# Substitutions in a minibinder against a phosphopantetheine attachment site

The target is a phosphopantetheine attachment site from Streptosporangiaceae, possibly one domain of a larger protein.

Target sequence: MRERVAELVSKASGGDLAVADILAAECSLPALGLTSIAYLRLIDLLEVEFDCDVDLDGGHLDTLDGLVEHIAGQRK

Starting binder, 72 residues: SNRERRYARRAYKIVVYVIRERLSGSPEKKREALEKAEELFKEALEGPTPPDKIDNLVLKVDAKIEELLRQQ

Computed backbone of the complex, before any changes:
């Protein structure tokens, strides 16, 4: 799941962020350079891929691992 | 529609979050970007606004963030 989410982050960035760099990152996605438009696109991609409803009010969706944990909790 | 309003609110939350993350080292730049975002979204949040128009507002905020990041 983690690698697939990283692939979607890279796709949302239009390829500007490499999957390897996303997987290695210890900082937030915006700190890596993910733009607001790319982040908005990322949420759409995640909801389609994992058939979920991402809740932005959760407060822990800014890192790769935070996204993975959130999606895993929703899929059950 | 409710879906259009939800999209606009989601987009606004995202731009605010990204501003706070990327401009955290400069309260002045953060304030300027937040004021720009509020100005751009003022009318869009009050009524239904097409997603294409919301995307353009998001792009304008991203452009402002990049402009401010180039200023040392």
């Amino acid at each position: 799941m983690r690698e697939r989410v990283a692939e979607l982050v890279s796709k949302a960035s239009g390829g500007d962020l490499a999957v390897a760099d996303i997987l290695a990152a210890e900082c937030s996605l915006p700190a890596l350079g993910l733009t607001s438009i790319a982040y908005l696109r990322l949420i759409d991609l995640l909801e389609v891929e994992f058939d979920c409803d991402v809740d932005l009010d959760g407060g822990h969706l800014d890192t790769l691992d935070g996204l993975v944990e959130h999606i895993a909790g929703q899929r059950k | 529609s409710n879906r259009e309003r939800r999209y606009a609110r989601r987009a606004y939350k995202i731009v605010v979050y990204v501003i706070r993350e990327r401009l955290s080292g400069s309260p002045e730049k953060k304030r300027e970007a937040l004021e720009k975002a509020e100005e751009l979204f003022k009318e869009a949040l009050e009524g239904p606004t097409p997603p294409d128009k919301i995307d353009n507002l998001v792009l304008k905020v991203d452009a402002k963030i990049e402009e401010l990041l180039r200023q040392q």

All structures and binding outcomes here come from computation rather than experiment.

The site is a hydrophobic patch of target P30, I37, Y39, L40, I43 and L56, with T35 and S36 beside it and the acidic E47, D53, D57 and D62 around the rim. Binder helix 1 lies across it, running from Y7 and R10 through I14 and Y17 to E21 and R22. Binder helix 3 meets target T35, S36 and I37. Note that each chain has its own D55 and D62.

Every design is built on the best one so far, the reference, and compared with it. All substitutions are in the binder.

## V15I

When V15I is introduced, the predicted complex is about as tight as before. Valine and isoleucine alike only graze target S36 from helix 1, so the extra methyl group apparently finds little to do. The starting binder remains the reference.

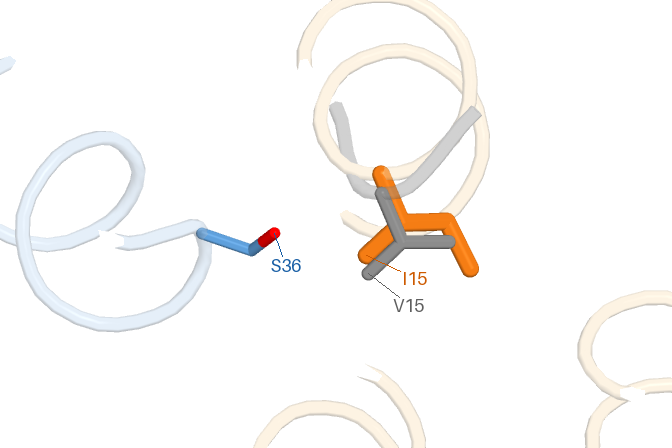
V15I beside target S36, with the old side chain gray, the new one orange and the target's residues blue. These views use one predicted model apiece and draw its polar contacts as dashes; the text goes by what most predictions agree on, which may be fewer bonds.

## A11L and E21K

Here's the takeaway for A11L with E21K: predicted binding deteriorates. Locally, both look reasonable. The leucine settles against target L40, and the lysine gives up a hydrogen bond to target S28 for a salt bridge with target D62. But binder R10 loses its contacts with target L40, I43 and D53. The larger leucine may displace it, though this design cannot separate the substitutions.

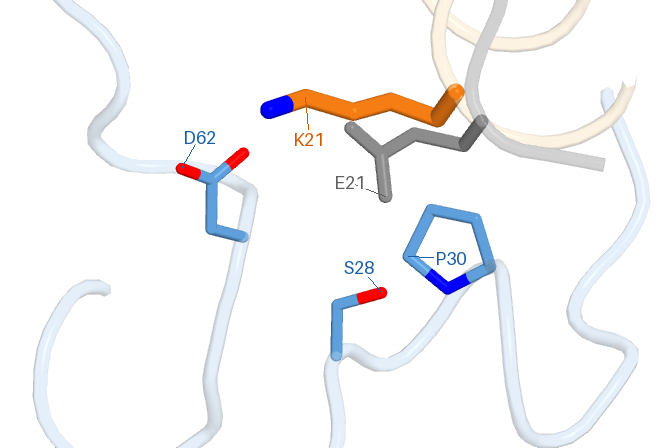
E21K with target S28, P30 and D62.

## Y17P and E21K

The binder with Y17P and E21K is a weaker predicted hit than the reference. The lysine again pairs with target D62, but proline abandons the tyrosine's contacts with target P30, Y39 and D62. Proline also lacks the amide hydrogen a helix relies on, which makes it the likelier culprit.

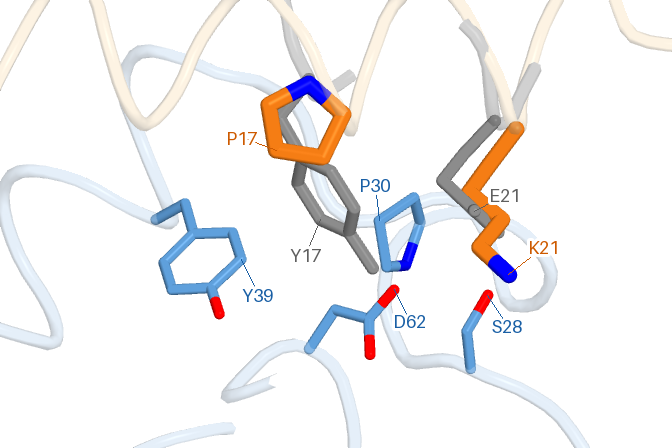
Y17P and E21K with target S28, P30, Y39 and D62.

## Y17F and L59R

With Y17F and L59R, the modelled complex is tighter, and this becomes the reference. Phenylalanine keeps the ring against target P30, Y39 and D62 without the hydroxyl's hydrogen bond, which therefore seems dispensable. On helix 3, arginine leans on target I37 as leucine did. The contacts do not reveal which substitution brings the gain.

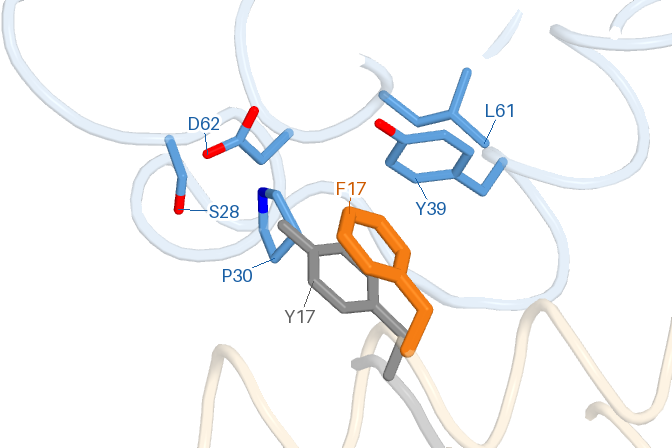
Y17F among target S28, P30, Y39, L61 and D62.

## R10K and I65V

For R10K with I65V, computed binding holds steady, and neither is kept. Lysine preserves the salt bridge to target E47 and lies along target L40, I43 and L56, perhaps offsetting a lost hydrogen bond to the target V54 backbone. On helix 3, valine gives up only a glancing contact with target S36.

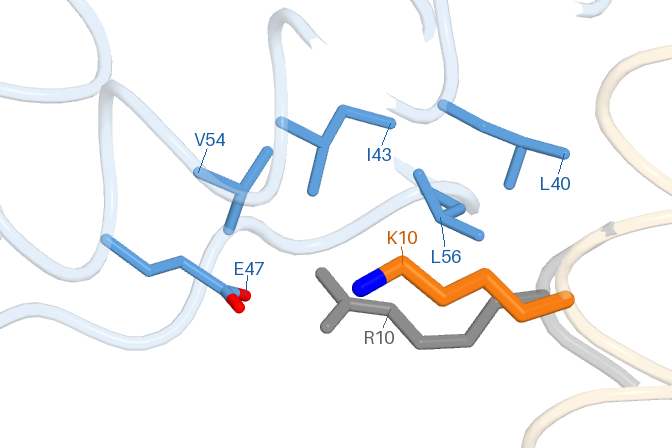
R10K with target L40, I43, E47, V54 and L56.

## E21P and D55P

The design carrying E21P and D55P is predicted to be a far weaker hit. The glutamate had touched target S28 and P30, and the aspartate target I37. The binder now cannot be placed reliably, so there are no new contacts to read. Prolines in both contacting helices plausibly distort the binding face.

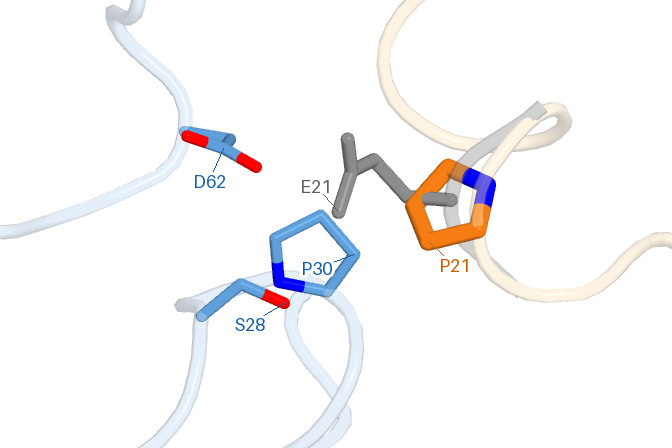
E21P with target S28, P30 and D62.

## N2M and E46Q

Introducing N2M and E46Q tightens the predicted complex, and both are carried forward. Neither position, on binder helices 1 and 2 respectively, keeps in touch with the target before or after, so the contacts leave this gain unexplained.

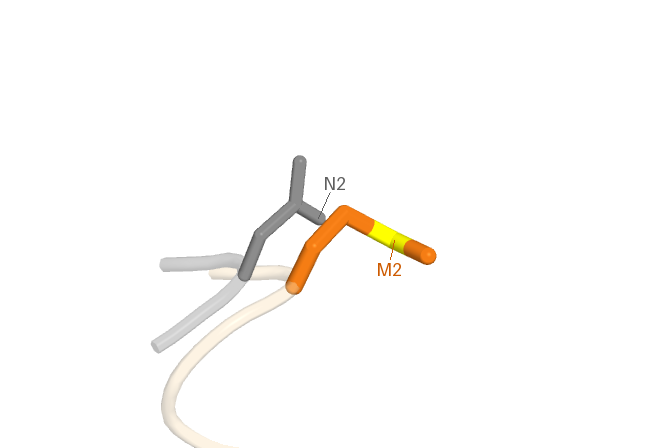
N2M, with no target residue near enough to be drawn.

## F17H and R22N

The takeaway for F17H with R22N is that modelled binding deteriorates. Histidine stays against target D62 but leaves target P30 and Y39. The short asparagine scarcely reaches target P30, where arginine both packed and hydrogen-bonded to the backbone. Either retreat could account for the loss.

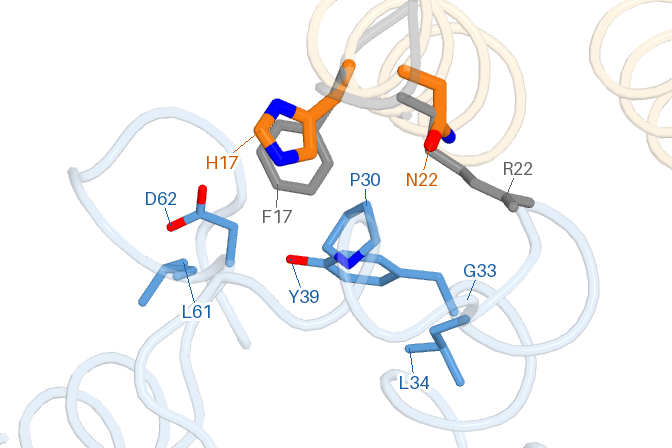
F17H and R22N with target P30, Y39, L61, D62 and nearby residues.

## Y7G

The Y7G binder is a comparable hit by prediction, and the reference stands. Removing the ring ends its contact with target L40, while binder R10 trades its hydrogen bond to target V54 for a salt bridge with target D44. Either the tyrosine contributes little or that rearrangement compensates.

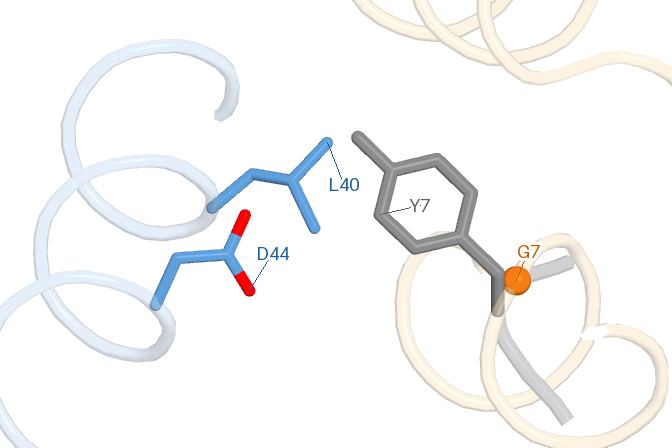
Y7G with target L40 and D44.

## R10H

When R10H is introduced, the computed complex is weaker. Histidine still touches target L56 but loses the salt bridge to target E47 and the hydrogen bond to the target V54 backbone. Shorter and mostly neutral, it is probably a poor match for this acidic rim.

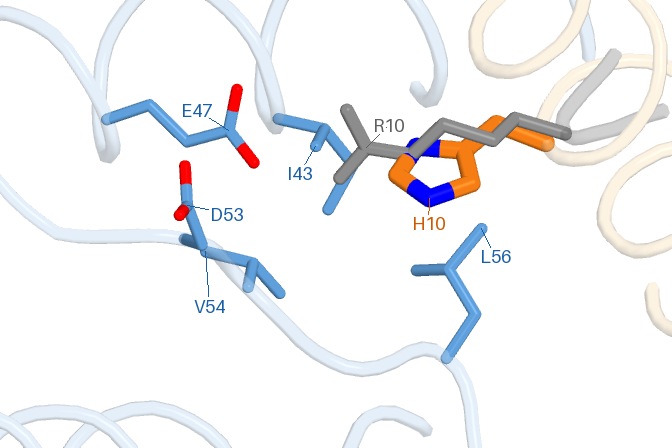
R10H with target I43, E47, D53, V54 and L56.

## F17S and V58A

For F17S with V58A, predicted binding falls off. Serine cannot cover target P30 and Y39 as the ring did, and alanine on helix 3 only skims target S36 and I37, where valine fitted closely. Binder R10 picks up target I43 and D53, apparently too little to repay the lost packing.

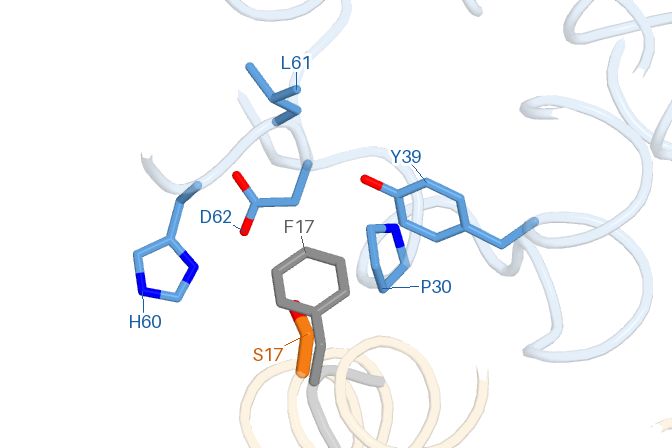
F17S with target P30, Y39, H60, L61 and D62.

## V15S

The binder with V15S is expected to be a comparable hit, so valine stays. Serine brushes target S36 just as lightly, suggesting that polarity matters little at this edge.

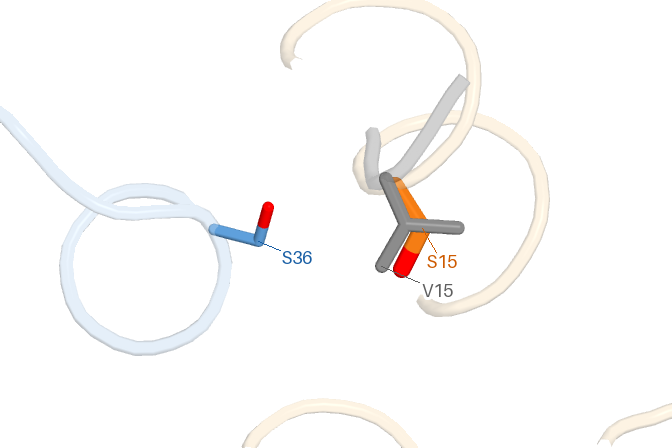
V15S beside target S36.

## E21K

When E21K is introduced alone, the predicted complex is far tighter, and it becomes the reference. Glutamate had held a negative charge near target D62. Lysine turns that likely repulsion into a salt bridge and still rests on target P30, although the hydrogen bond to target S28 goes. Binder R10 also gains a salt bridge with target D53, and binder K13 settles against target D57.

The earlier losses with E21K therefore probably reflect its partners, A11L and Y17P, though the background sequence was different too.

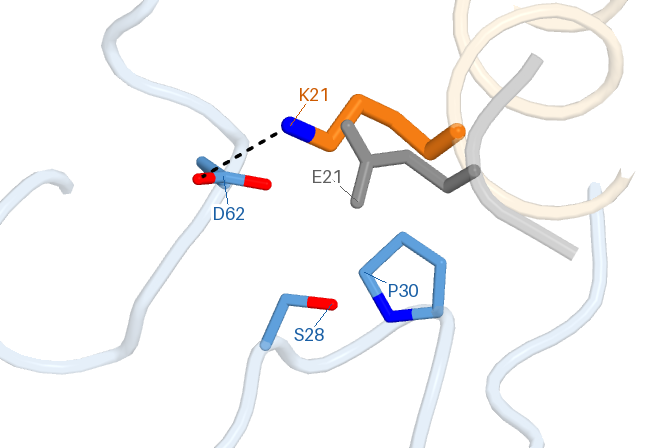
E21K with target S28, P30 and D62.

## R10M and I65L

Here's the takeaway for R10M with I65L: computed binding deteriorates. Methionine fits along target L40, I43 and L56 but cannot pair with target E47 or D53, and binder K13 and I14 lose some packing. The leucine drops only a faint contact with target S36. Lysine at binder position 10 packed similarly and was tolerated, which points to the missing charge.

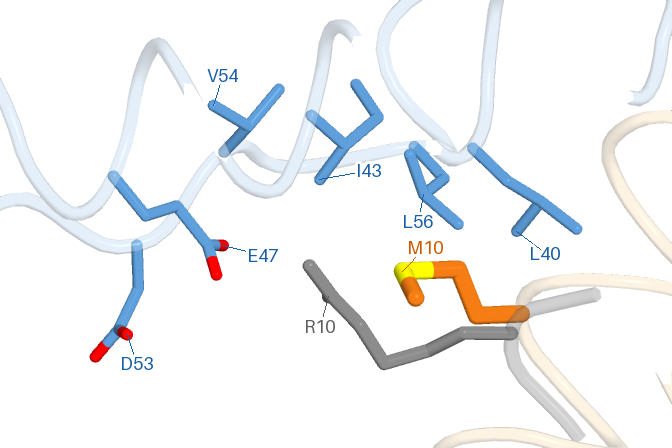
R10M with target L40, I43, E47, D53, V54 and L56.

## R59G and D62E

The design with R59G and D62E is a far weaker predicted hit. Glycine lets go of target I37 and may loosen helix 3. Glutamate, one methylene longer than aspartate, keeps hydrogen-bonding to target S36 but misses the target I37 backbone. Helix 1 also loses interactions with target P30, D53 and L56. Either substitution, or both, could be responsible.

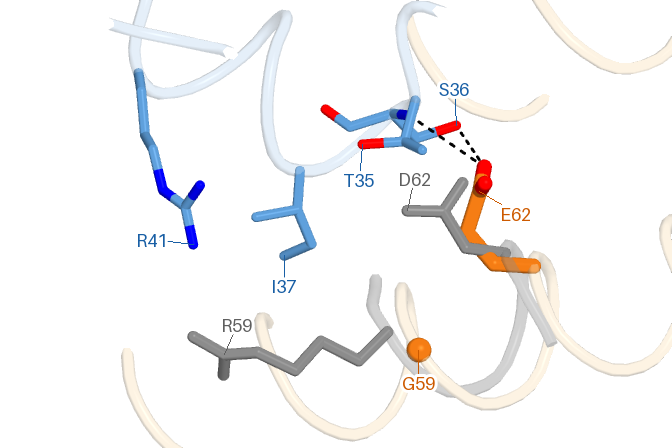
R59G and D62E with target T35, S36, I37 and R41.

## V18L

With V18L, the modelled complex is essentially no different in strength, and the reference stays. Leucine adds target P30 to valine's contacts with target S36 and Y39. That may be cancelled as binder R22 loses its hydrogen bond to target P30 and binder R10 its salt bridge to target D53.

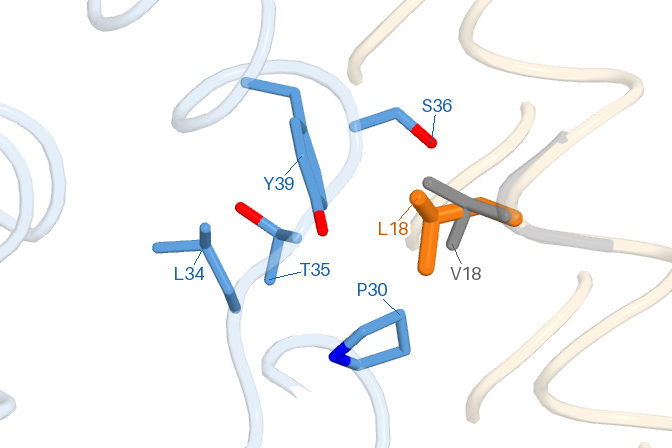
V18L with target P30, L34, T35, S36 and Y39.

## R6A and I14S

For R6A with I14S, predicted binding deteriorates sharply. Alanine removes a salt bridge from helix 1 to target D53. Isoleucine had nestled among target S36, Y39, L40 and L56, which serine hardly reaches. A small polar group in the middle of the hydrophobic patch is probably costly, though the lost charge may share the blame.

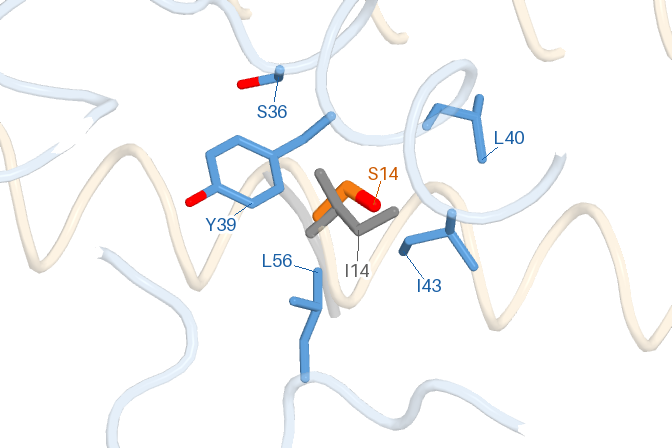
I14S among target S36, Y39, L40, I43 and L56.

## V15N

The V15N binder is a comparable predicted hit and is not carried forward. Valine rests on target S36 in this reference, and asparagine hydrogen-bonds to it instead. Binder I14 and V58 add packing on target I43 and L40 respectively. The new hydrogen bond may merely repay the cost of stripping water from the amide.

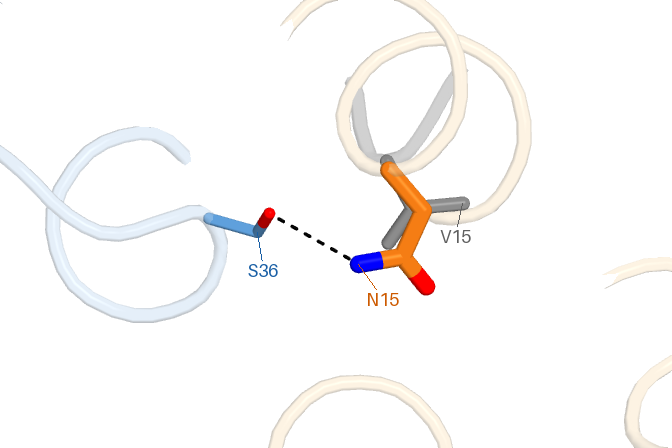
V15N beside target S36.

## D55E and D62S

When D55E and D62S are introduced, the computed complex is far weaker. Glutamate stays on target I37 but loses the aspartate's salt bridge with target R41. Serine gives up the hydrogen bonds that binder D62 made to the target S36 side chain and the backbone of target S36 and I37. A carboxylate suits the exposed amides at the start of a helix, so I suspect D62S, although it is not tested alone.

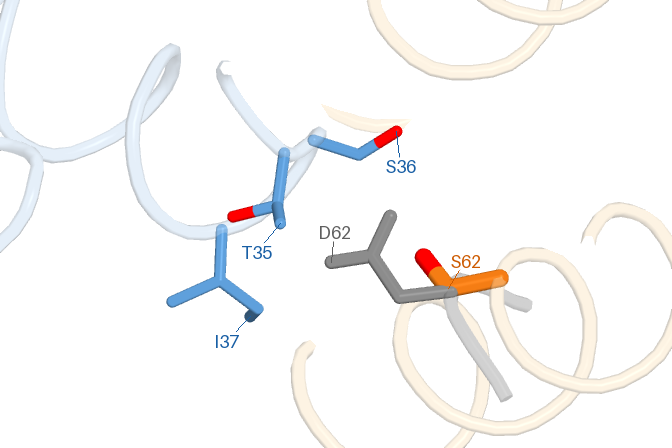
D62S with target T35, S36 and I37.

## The final design

The best design overall is the one made by adding E21K alone. It carries N2M, Y17F, E21K, E46Q and L59R, and is predicted to bind far better than the start, with a confidently modelled interface.

Final sequence: SMRERRYARRAYKIVVFVIRKRLSGSPEKKREALEKAEELFKEALQGPTPPDKIDNLVRKVDAKIEELLRQQ

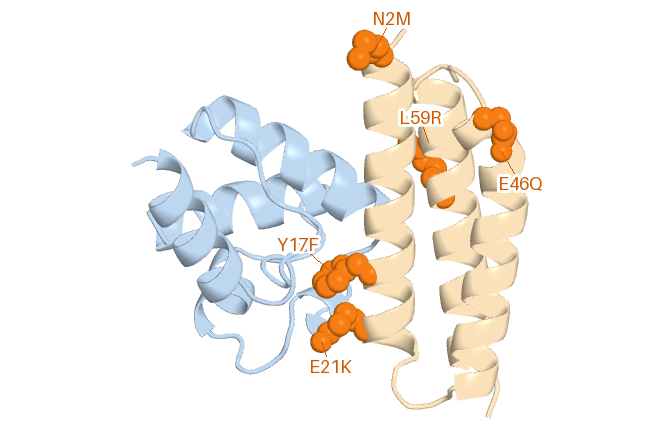
The whole final complex, with the target pale blue, the binder pale orange and side chains that differ from the start as orange spheres.

## What this target wants

The predictions favor a binder helix 1 with a hydrophobic centre and positive charge toward either end. The cleanest evidence is for lysine at binder position 21, facing target D62, and a long cation at binder position 10, facing target E47 and D53. Between them, paired substitutions suggest a bulky aliphatic side chain at position 14 and a phenyl ring at position 17, covering target P30, Y39, L40 and L56.

On helix 3, the predictions favor keeping binder D62 against the backbone of target S36 and I37, binder D55 near target R41, and side chains at binder positions 58 and 59 large enough to reach target I37. This too rests on paired substitutions.

Binder positions 7, 15 and 18 tolerate the changes tried. The predictions argue against an acid facing the target's acidic rim, a neutral residue at binder position 10, small polar side chains over the hydrophobic patch, and proline in the contacting helices.